# Interface mutations in a minibinder against 7-methyl-GTP pyrophosphatase

The target was 7-methyl-GTP pyrophosphatase from Hahella chejuensis.

Target sequence: MTNKSPHPSIILGSTSPYRAALLQKLNLNFQQAAPYFDEQITPTSLAPRDIAINFAKEKAESLREQFPDHLIIGSDQTAALNGLLLRKPGDKATAIKQLAACSGESVTFYSGLALINTRLNTTRTCVDWQTVYFRDLSREEIERYIELEKPYDCVGSFKVEGLGISLFEKIEGKDPNTLIGLPLIELITLLKKEGLRIP

Starting binder sequence: SGRDFLDRALRRLGEEGEESALLMAAAIQNALRALERRKGRPLDDIPASEAVAAAREPVRLFREIDPPGAAPYVRIFERVADEALREE

Structure prediction before any mutation:
């Protein structure tokens, strides 16, 4: 490495427009790239927190060879209801079942983060979380919400950035960006260790 | 008591390990928590018959929205309910 640059260019290893919008808040130049990762593998031996960390790391790792002189950000999010991993419901019946189970309960979202520096061949990981506390929901409220939001591709059958706020009594955690999908406070800590100035 | 019924239902459905069984168990717990609020007393002081009646609503919901997926867990619920009612 003979370059005078203090840090490599940044790759966001995600096609999510929500994660890209979150990273843009840091006023940094970056490129998005689609990570390669077989999401059909189900790690039954890992808690939801550890799945988020593992998947974040694997997503970033899948881009290492394509970007040999970069900072690569990988991320993943899981949701847990009393330790139960919630998945995307995929259809209306499953979405109704998920929201009925979440009624009056709390759901914790874990956002895993990995930062690979391919110039220096280093990897850093972390995780952050946020917990949503659901109101008591009637069947009618659940069905009306699903009809309006159609949250079939959303983990836990709700979108916090949309009408999902109407389902909660409280949201608790250190970083509201974590719930959307990228734990910016933790990411800033990792990026500063790589020499970035943020702000 | 309603508490004994709930504990048995959660244990039996929890042993299945399937997402739909665990979601049903959580929905039953939510219905019984709502029953406690309506009665103004703990589930320990509520008869199993009242707890079973309240739990039928989420079980019916699951049966109506996903009959084949719910069927084995509806059967588990009915067995637990019958056991609780007989013990009272």
């Amino acid at each position: 490495m003979t370059n005078k640059s203090p840090h490599p260019s940044i790759i966001l290893g995600s096609t999510s427009p929500y994660r890209a919008a979150l990273l843009q808040k840091l006023n940094l130049n970056f490129q998005q790239a689609a990570p390669y990762f077989d999401e059909q593998i189900t790690p039954t031996s890992l808690a939801p927190r550890d799945i988020a960390i593992n998947f974040a790391k694997e997503k970033a790792e899948s881009l290492r060879e394509q970007f040999p002189d970069h900072l690569i950000i990988g991320s993943d999010q899981t949701a847990a209801l009393n330790g139960l991993l919630l998945r995307k419901p995929g259809d209306k019946a499953t979405a109704i079942k998920q929201l009925a189970a979440c009624s009056g309960e709390s759901v914790t979202f874990y956002s895993g983060l990995a930062l690979i520096n391919t110039r220096l061949n280093t990897t850093r990981t972390c995780v952050d979380w946020q917990t949503v506390y659901f109101r008591d929901l009637s069947r009618e409220e659940i069905e009306r919400y699903i009809e309006l939001e159609k949250p079939y591709d959303c983990v836990g059958s709700f979108k916090v950035e949309g009408l999902g706020i109407s389902l909660f009594e409280k949201i608790e955690g250190k970083d509201p960006n974590t719930l959307i999908g990228l734990p910016l406070i933790e990411l800033i800590t990792l990026l500063k260790k790589e020499g970035l100035r943020i702000p | 008591s309603g508490r004994d019924f709930l504990d048995r239902a959660l244990r039996r459905l929890g042993e299945e390990g399937e997402e739909s069984a665990l979601l049903m168990a959580a929905a039953i717990q939510n219905a019984l928590r709502a029953l406690e609020r309506r009665k103004g007393r703990p589930l320990d002081d509520i008869p199993a018959s009242e707890a079973v009646a309240a739990a039928r609503e989420p079980v019916r919901l699951f049966r109506e929205i996903d009959p084949p997926g719910a069927a084995p867990y509806v059967r588990i619920f009915e067995r637990v309910a019958d056991e609780a009612l007989r013990e009272e």

All structures and effects on binding were computational predictions, not measurements.

## 1. L61→S

In binder helix 3, L61→S was predicted to weaken binding relative to the starting design, which remained the reference, meaning the best design so far. L61 had rested against target I96 and R139, whereas the variant could not be placed with confidence. Serine was probably too small and polar to cover that surface.

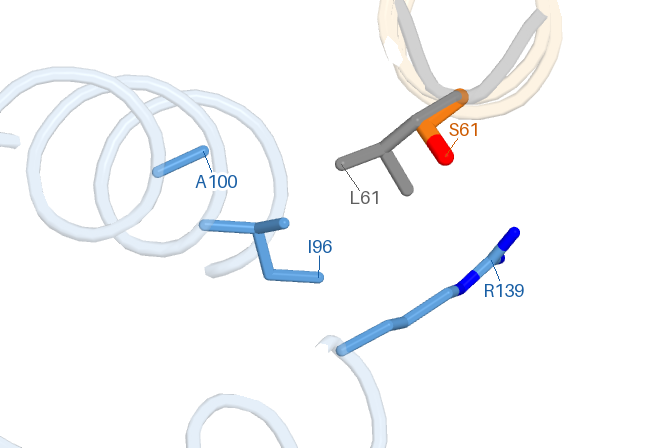
L61→S overlaid on the reference pose, with the old side chain gray, the new one orange, and target I96, A100 and R139 blue. In every panel, a dashed line is a polar contact in that particular model; a bond that most other predictions lack is treated as absent in the text.

## 2. D66→W

The binder loop mutation D66→W weakened predicted binding. D66 had lain against target K97 in a salt bridge, and no reliable arrangement emerged with tryptophan. Either the lost charge or the added bulk could have been responsible.

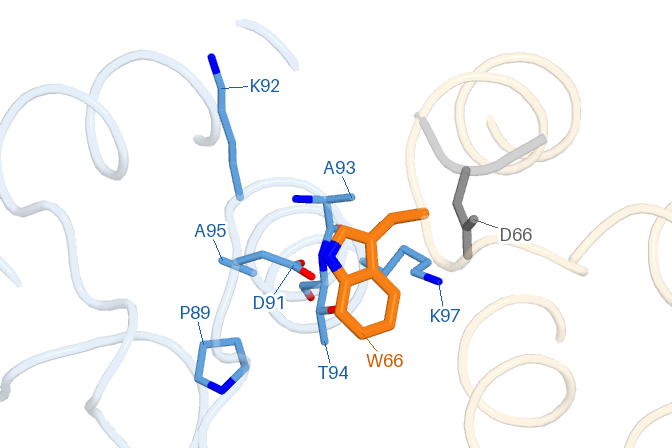
D66→W overlaid on the reference pose, near target A93, T94 and K97.

## 3. E64→D

E64→D, in binder helix 3, was predicted to strengthen binding, and the variant became the reference. Both acids formed a salt bridge with target R139, so the contacts alone did not explain the gain. Aspartate, shorter by a methylene group, may have given up less flexibility on pairing.

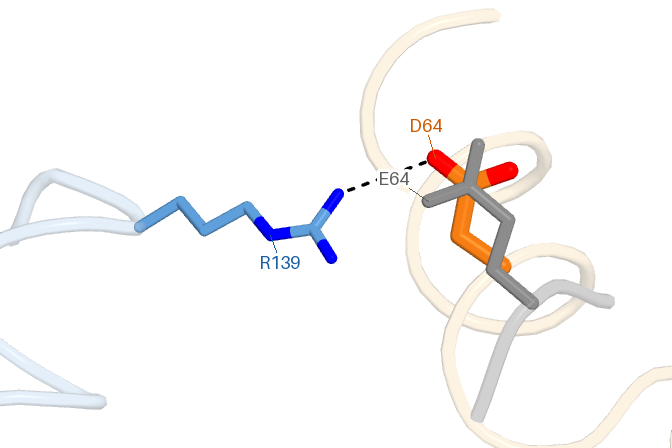
E64→D beside target R139.

## 4. L23→Q

In binder helix 2, L23→Q was predicted to weaken binding greatly. Leucine had nestled against target K97 and Q98, but the variant's placement was uncertain. A polar amide presumably made a poorer partner for the hydrocarbon portions of those side chains.

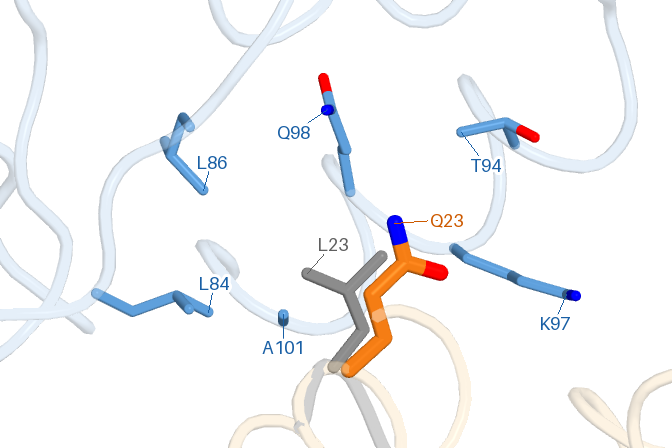
L23→Q overlaid on the reference pose, near target L84, K97, Q98 and A101.

## 5. R37→Y

With R37→Y in binder helix 2, predicted binding weakened sharply. Arginine had formed a salt bridge with target D136, and the variant yielded no dependable model of the complex. The likely cause was that neutral tyrosine could not complement the target's negative charge.

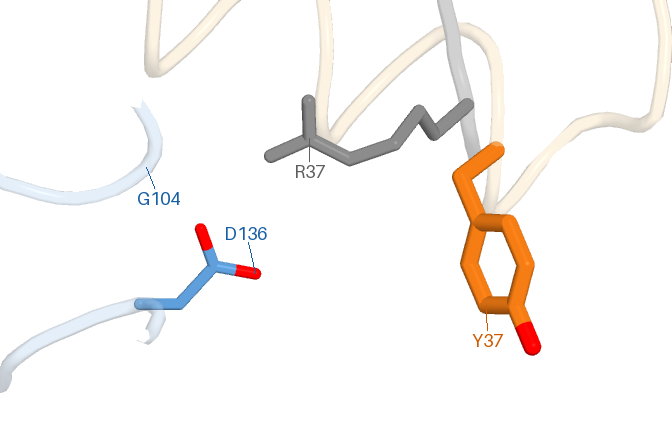
R37→Y near target G104 and D136.

## 6. I65→V

I65→V, in binder helix 3, was predicted to strengthen binding greatly and joined D64 in the new reference. Valine touched the same target residues as isoleucine: A93, I96 and K97. Elsewhere, binder A27 settled against target A100 and binder D64 against target R139, while binder R33 and D66 lost close packing with target E105 and K97, respectively. The smaller branched side chain may have let the helices seat better while keeping the patch covered.

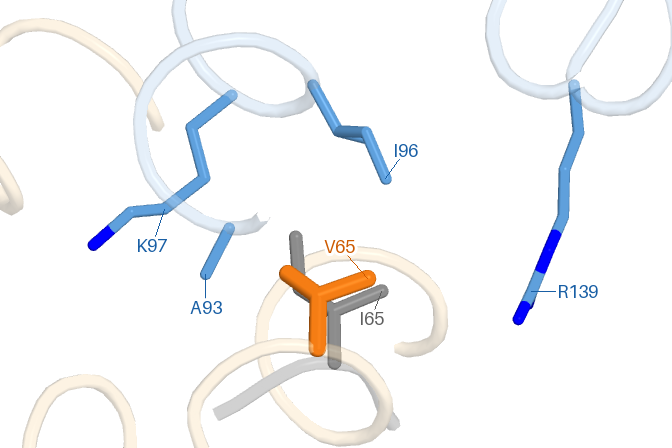
I65→V among target A93, I96, K97 and R139.

## 7. S20→Y

The mutation S20→Y in binder helix 2 markedly weakened predicted binding. Serine's hydrogen bond to target K97 gave way to simple packing by tyrosine, and binder L23 lost contact with the same lysine. The large ring may have disturbed the fit around K97.

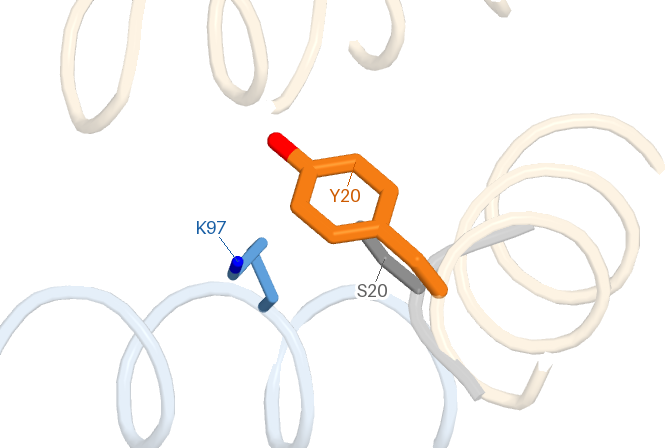
S20→Y beside target K97.

## 8. R60→L

R60→L, in binder helix 3, left predicted binding essentially unchanged and was not retained. Both side chains only grazed target R139, suggesting that this position was too peripheral for its charge to matter much.

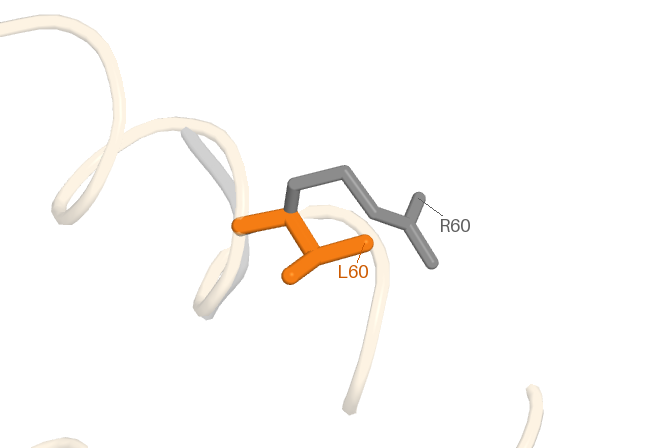
R60→L, with no target residue close enough to be drawn.

## 9. F62→N

In binder helix 3, F62→N was predicted to weaken binding substantially. Asparagine still touched target K97, as phenylalanine had, but packing was lost between binder A27 and target A100 and between binder D64 and target R139. The broad nonpolar ring may have supported the surrounding interface in a way that a small amide could not.

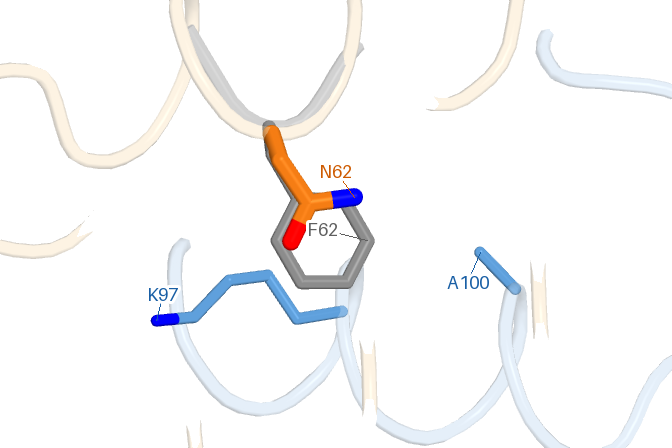
F62→N near target K97 and A100.

## 10. D64→L

D64→L, in binder helix 3, greatly weakened predicted binding. Aspartate had offered target R139 both close contact and a salt bridge, whereas the leucine variant had no reliable placement. Hydrocarbon surface apparently could not substitute for the charge pair.

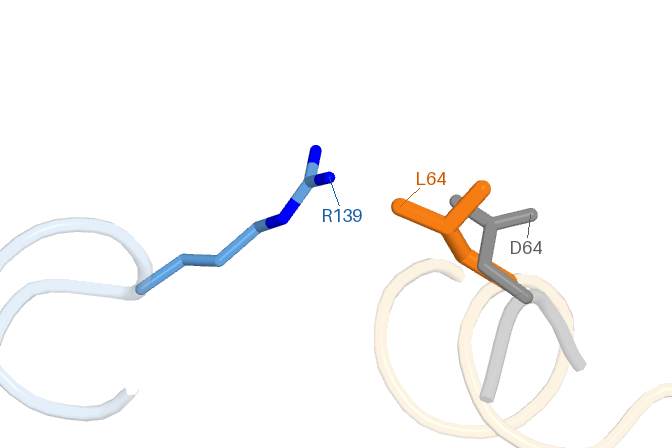
D64→L beside target R139.

## 11. D64→Q

At the same binder position, D64→Q was predicted to weaken binding severely. A hydrogen bond to target R139 replaced the salt bridge and packing. Binder E19 gained a hydrogen bond to target Q98, while binder A27 lost contact with target A100. A neutral amide could thus reach the arginine, but probably attracted it less than a carboxylate did.

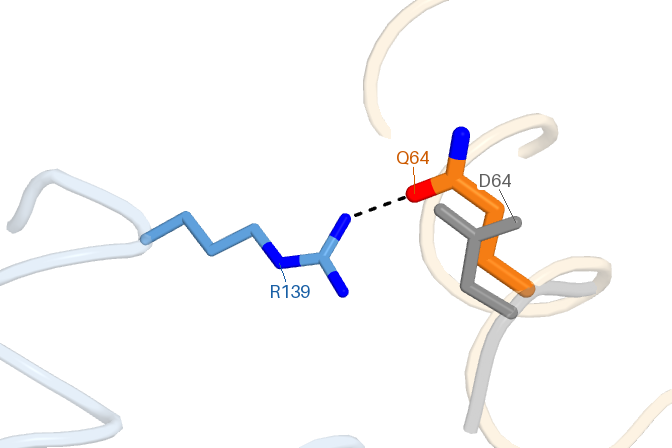
D64→Q beside target R139.

## 12. F62→E

With F62→E in binder helix 3, predicted binding became far weaker. The ring had lain against target K97, and although glutamate could in principle pair with lysine, the variant could not be positioned confidently. This site appeared to need nonpolar contact with the lysine's carbon chain more than an opposite charge.

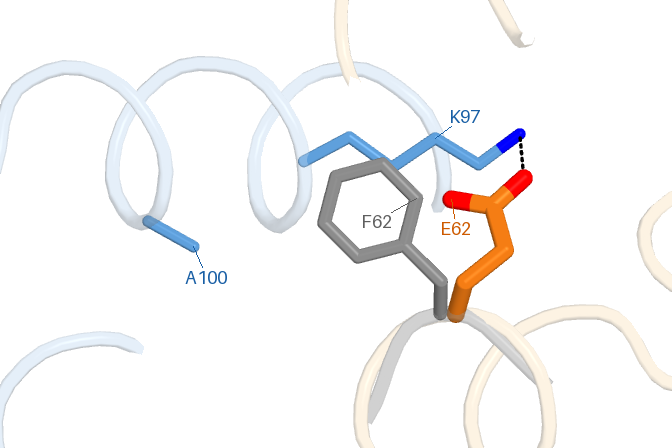
F62→E near target K97 and A100.

## 13. Q29→Y

Q29→Y, in binder helix 2, was predicted to weaken binding greatly. Glutamine had made no consistent target contact, and tyrosine merely brushed target E105. Neighboring binder N30 lost its hydrogen bond to the backbone of target A100. The ring may have shifted the local fit, but these small changes did not explain so large an effect.

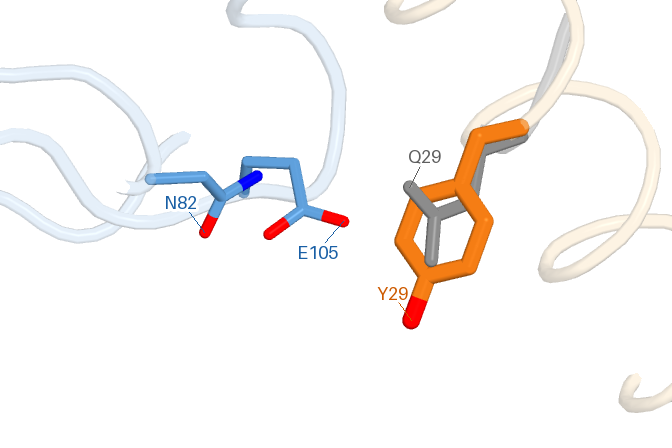
Q29→Y near target N82 and E105.

## 14. D64→S

The mutation D64→S in binder helix 3 sharply weakened predicted binding. Like glutamine, serine made only a hydrogen bond to target R139. Again binder E19 gained a hydrogen bond to target Q98, and binder A27 parted from target A100. The similar results with short and long neutral residues pointed to charge as the missing property.

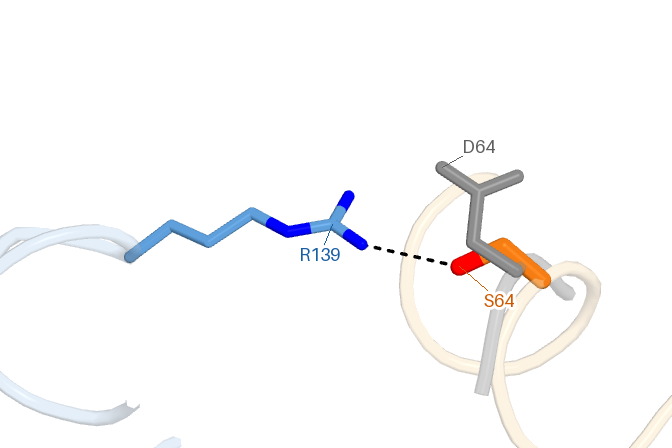
D64→S beside target R139.

## 15. F62→Y

In binder helix 3, F62→Y was predicted to weaken binding markedly. Tyrosine preserved the contact with target K97 and added a hydrogen bond to its backbone, but binder A27 no longer met target A100. Accommodating the hydroxyl may have cost more in fit and lost hydration than the new bond returned.

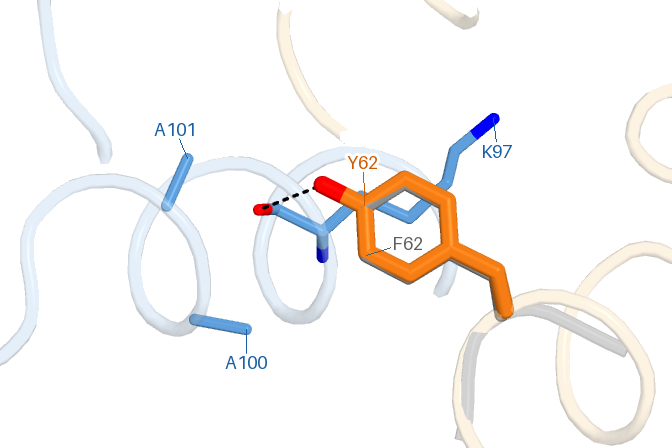
F62→Y near target K97, A100 and A101.

## 16. R37→F

R37→F, in binder helix 2, greatly weakened predicted binding. The mutation removed the salt bridge to target D136 and left the binding geometry uncertain. As with tyrosine, an uncharged ring seemed a poor partner for aspartate.

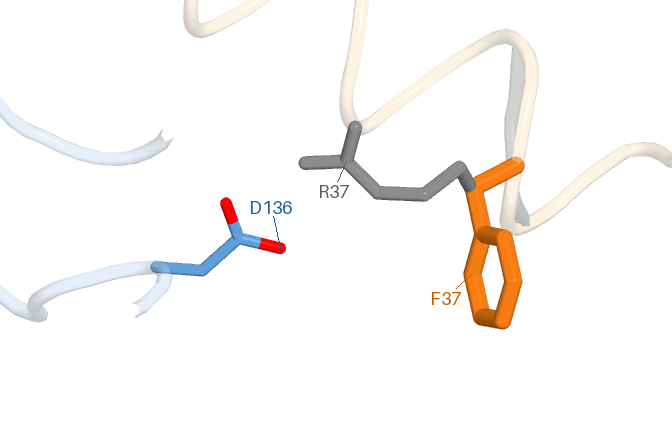
R37→F overlaid on the reference pose, beside target D136.

## 17. N30→A

In binder helix 2, N30→A was predicted to strengthen binding, and the variant became the reference. Alanine kept the contact with target E105 but gave up asparagine's hydrogen bonds to the backbone of target A100, A101 and S103.

Binder A27, R33 and D66 gained packing against target A101, E105 and K97, respectively. Meanwhile, binder L23 lost contact with target K97 and A101, and binder A26 with target A101. Alanine's small size and preference for helices may have outweighed the lost hydrogen bonds.

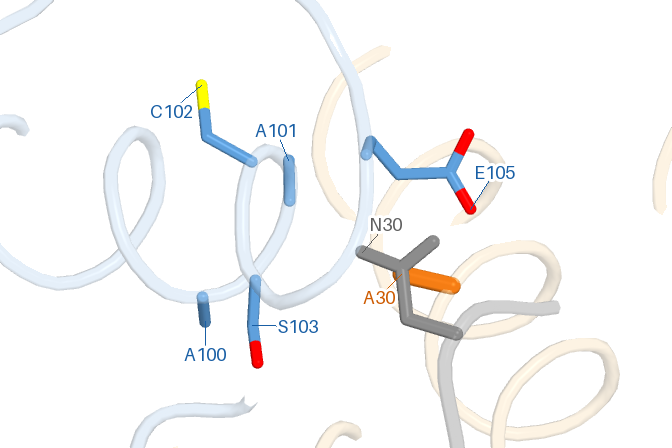
N30→A near target A100, A101, S103 and E105.

## The final design and what the target favored

The best design combined E64→D, I65→V and N30→A. It had a confidently modelled interface and was predicted to bind far more strongly than the start.

Final binder sequence: SGRDFLDRALRRLGEEGEESALLMAAAIQAALRALERRKGRPLDDIPASEAVAAAREPVRLFRDVDPPGAAPYVRIFERVADEALREE

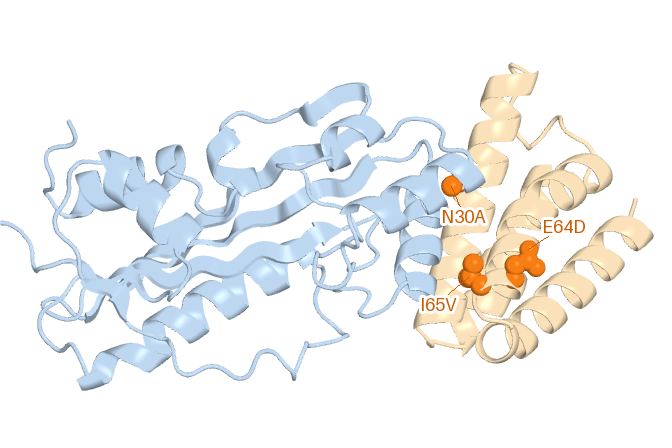
The final complex, with the target pale blue, the binder pale orange, and side chains that differ from the start as orange spheres.

The predictions favored complementary charges: binder R37 opposite target D136, binder D66 opposite target K97, and an acid at binder position 64, preferably aspartate, opposite target R139. Binder R33 also paired with target E105, although it was never varied.

They also favored nonpolar binder residues along the target helix spanning A93 to A101: leucine at 23 and 61, phenylalanine at 62, and valine over isoleucine at 65. Small side chains were preferred at binder positions 20 (serine) and 30 (alanine).

The binder mutations to avoid, by these predictions, were those that neutralized the salt bridges, put polar groups at 23, 61 or 62, or introduced bulky tyrosine at 20 or 29.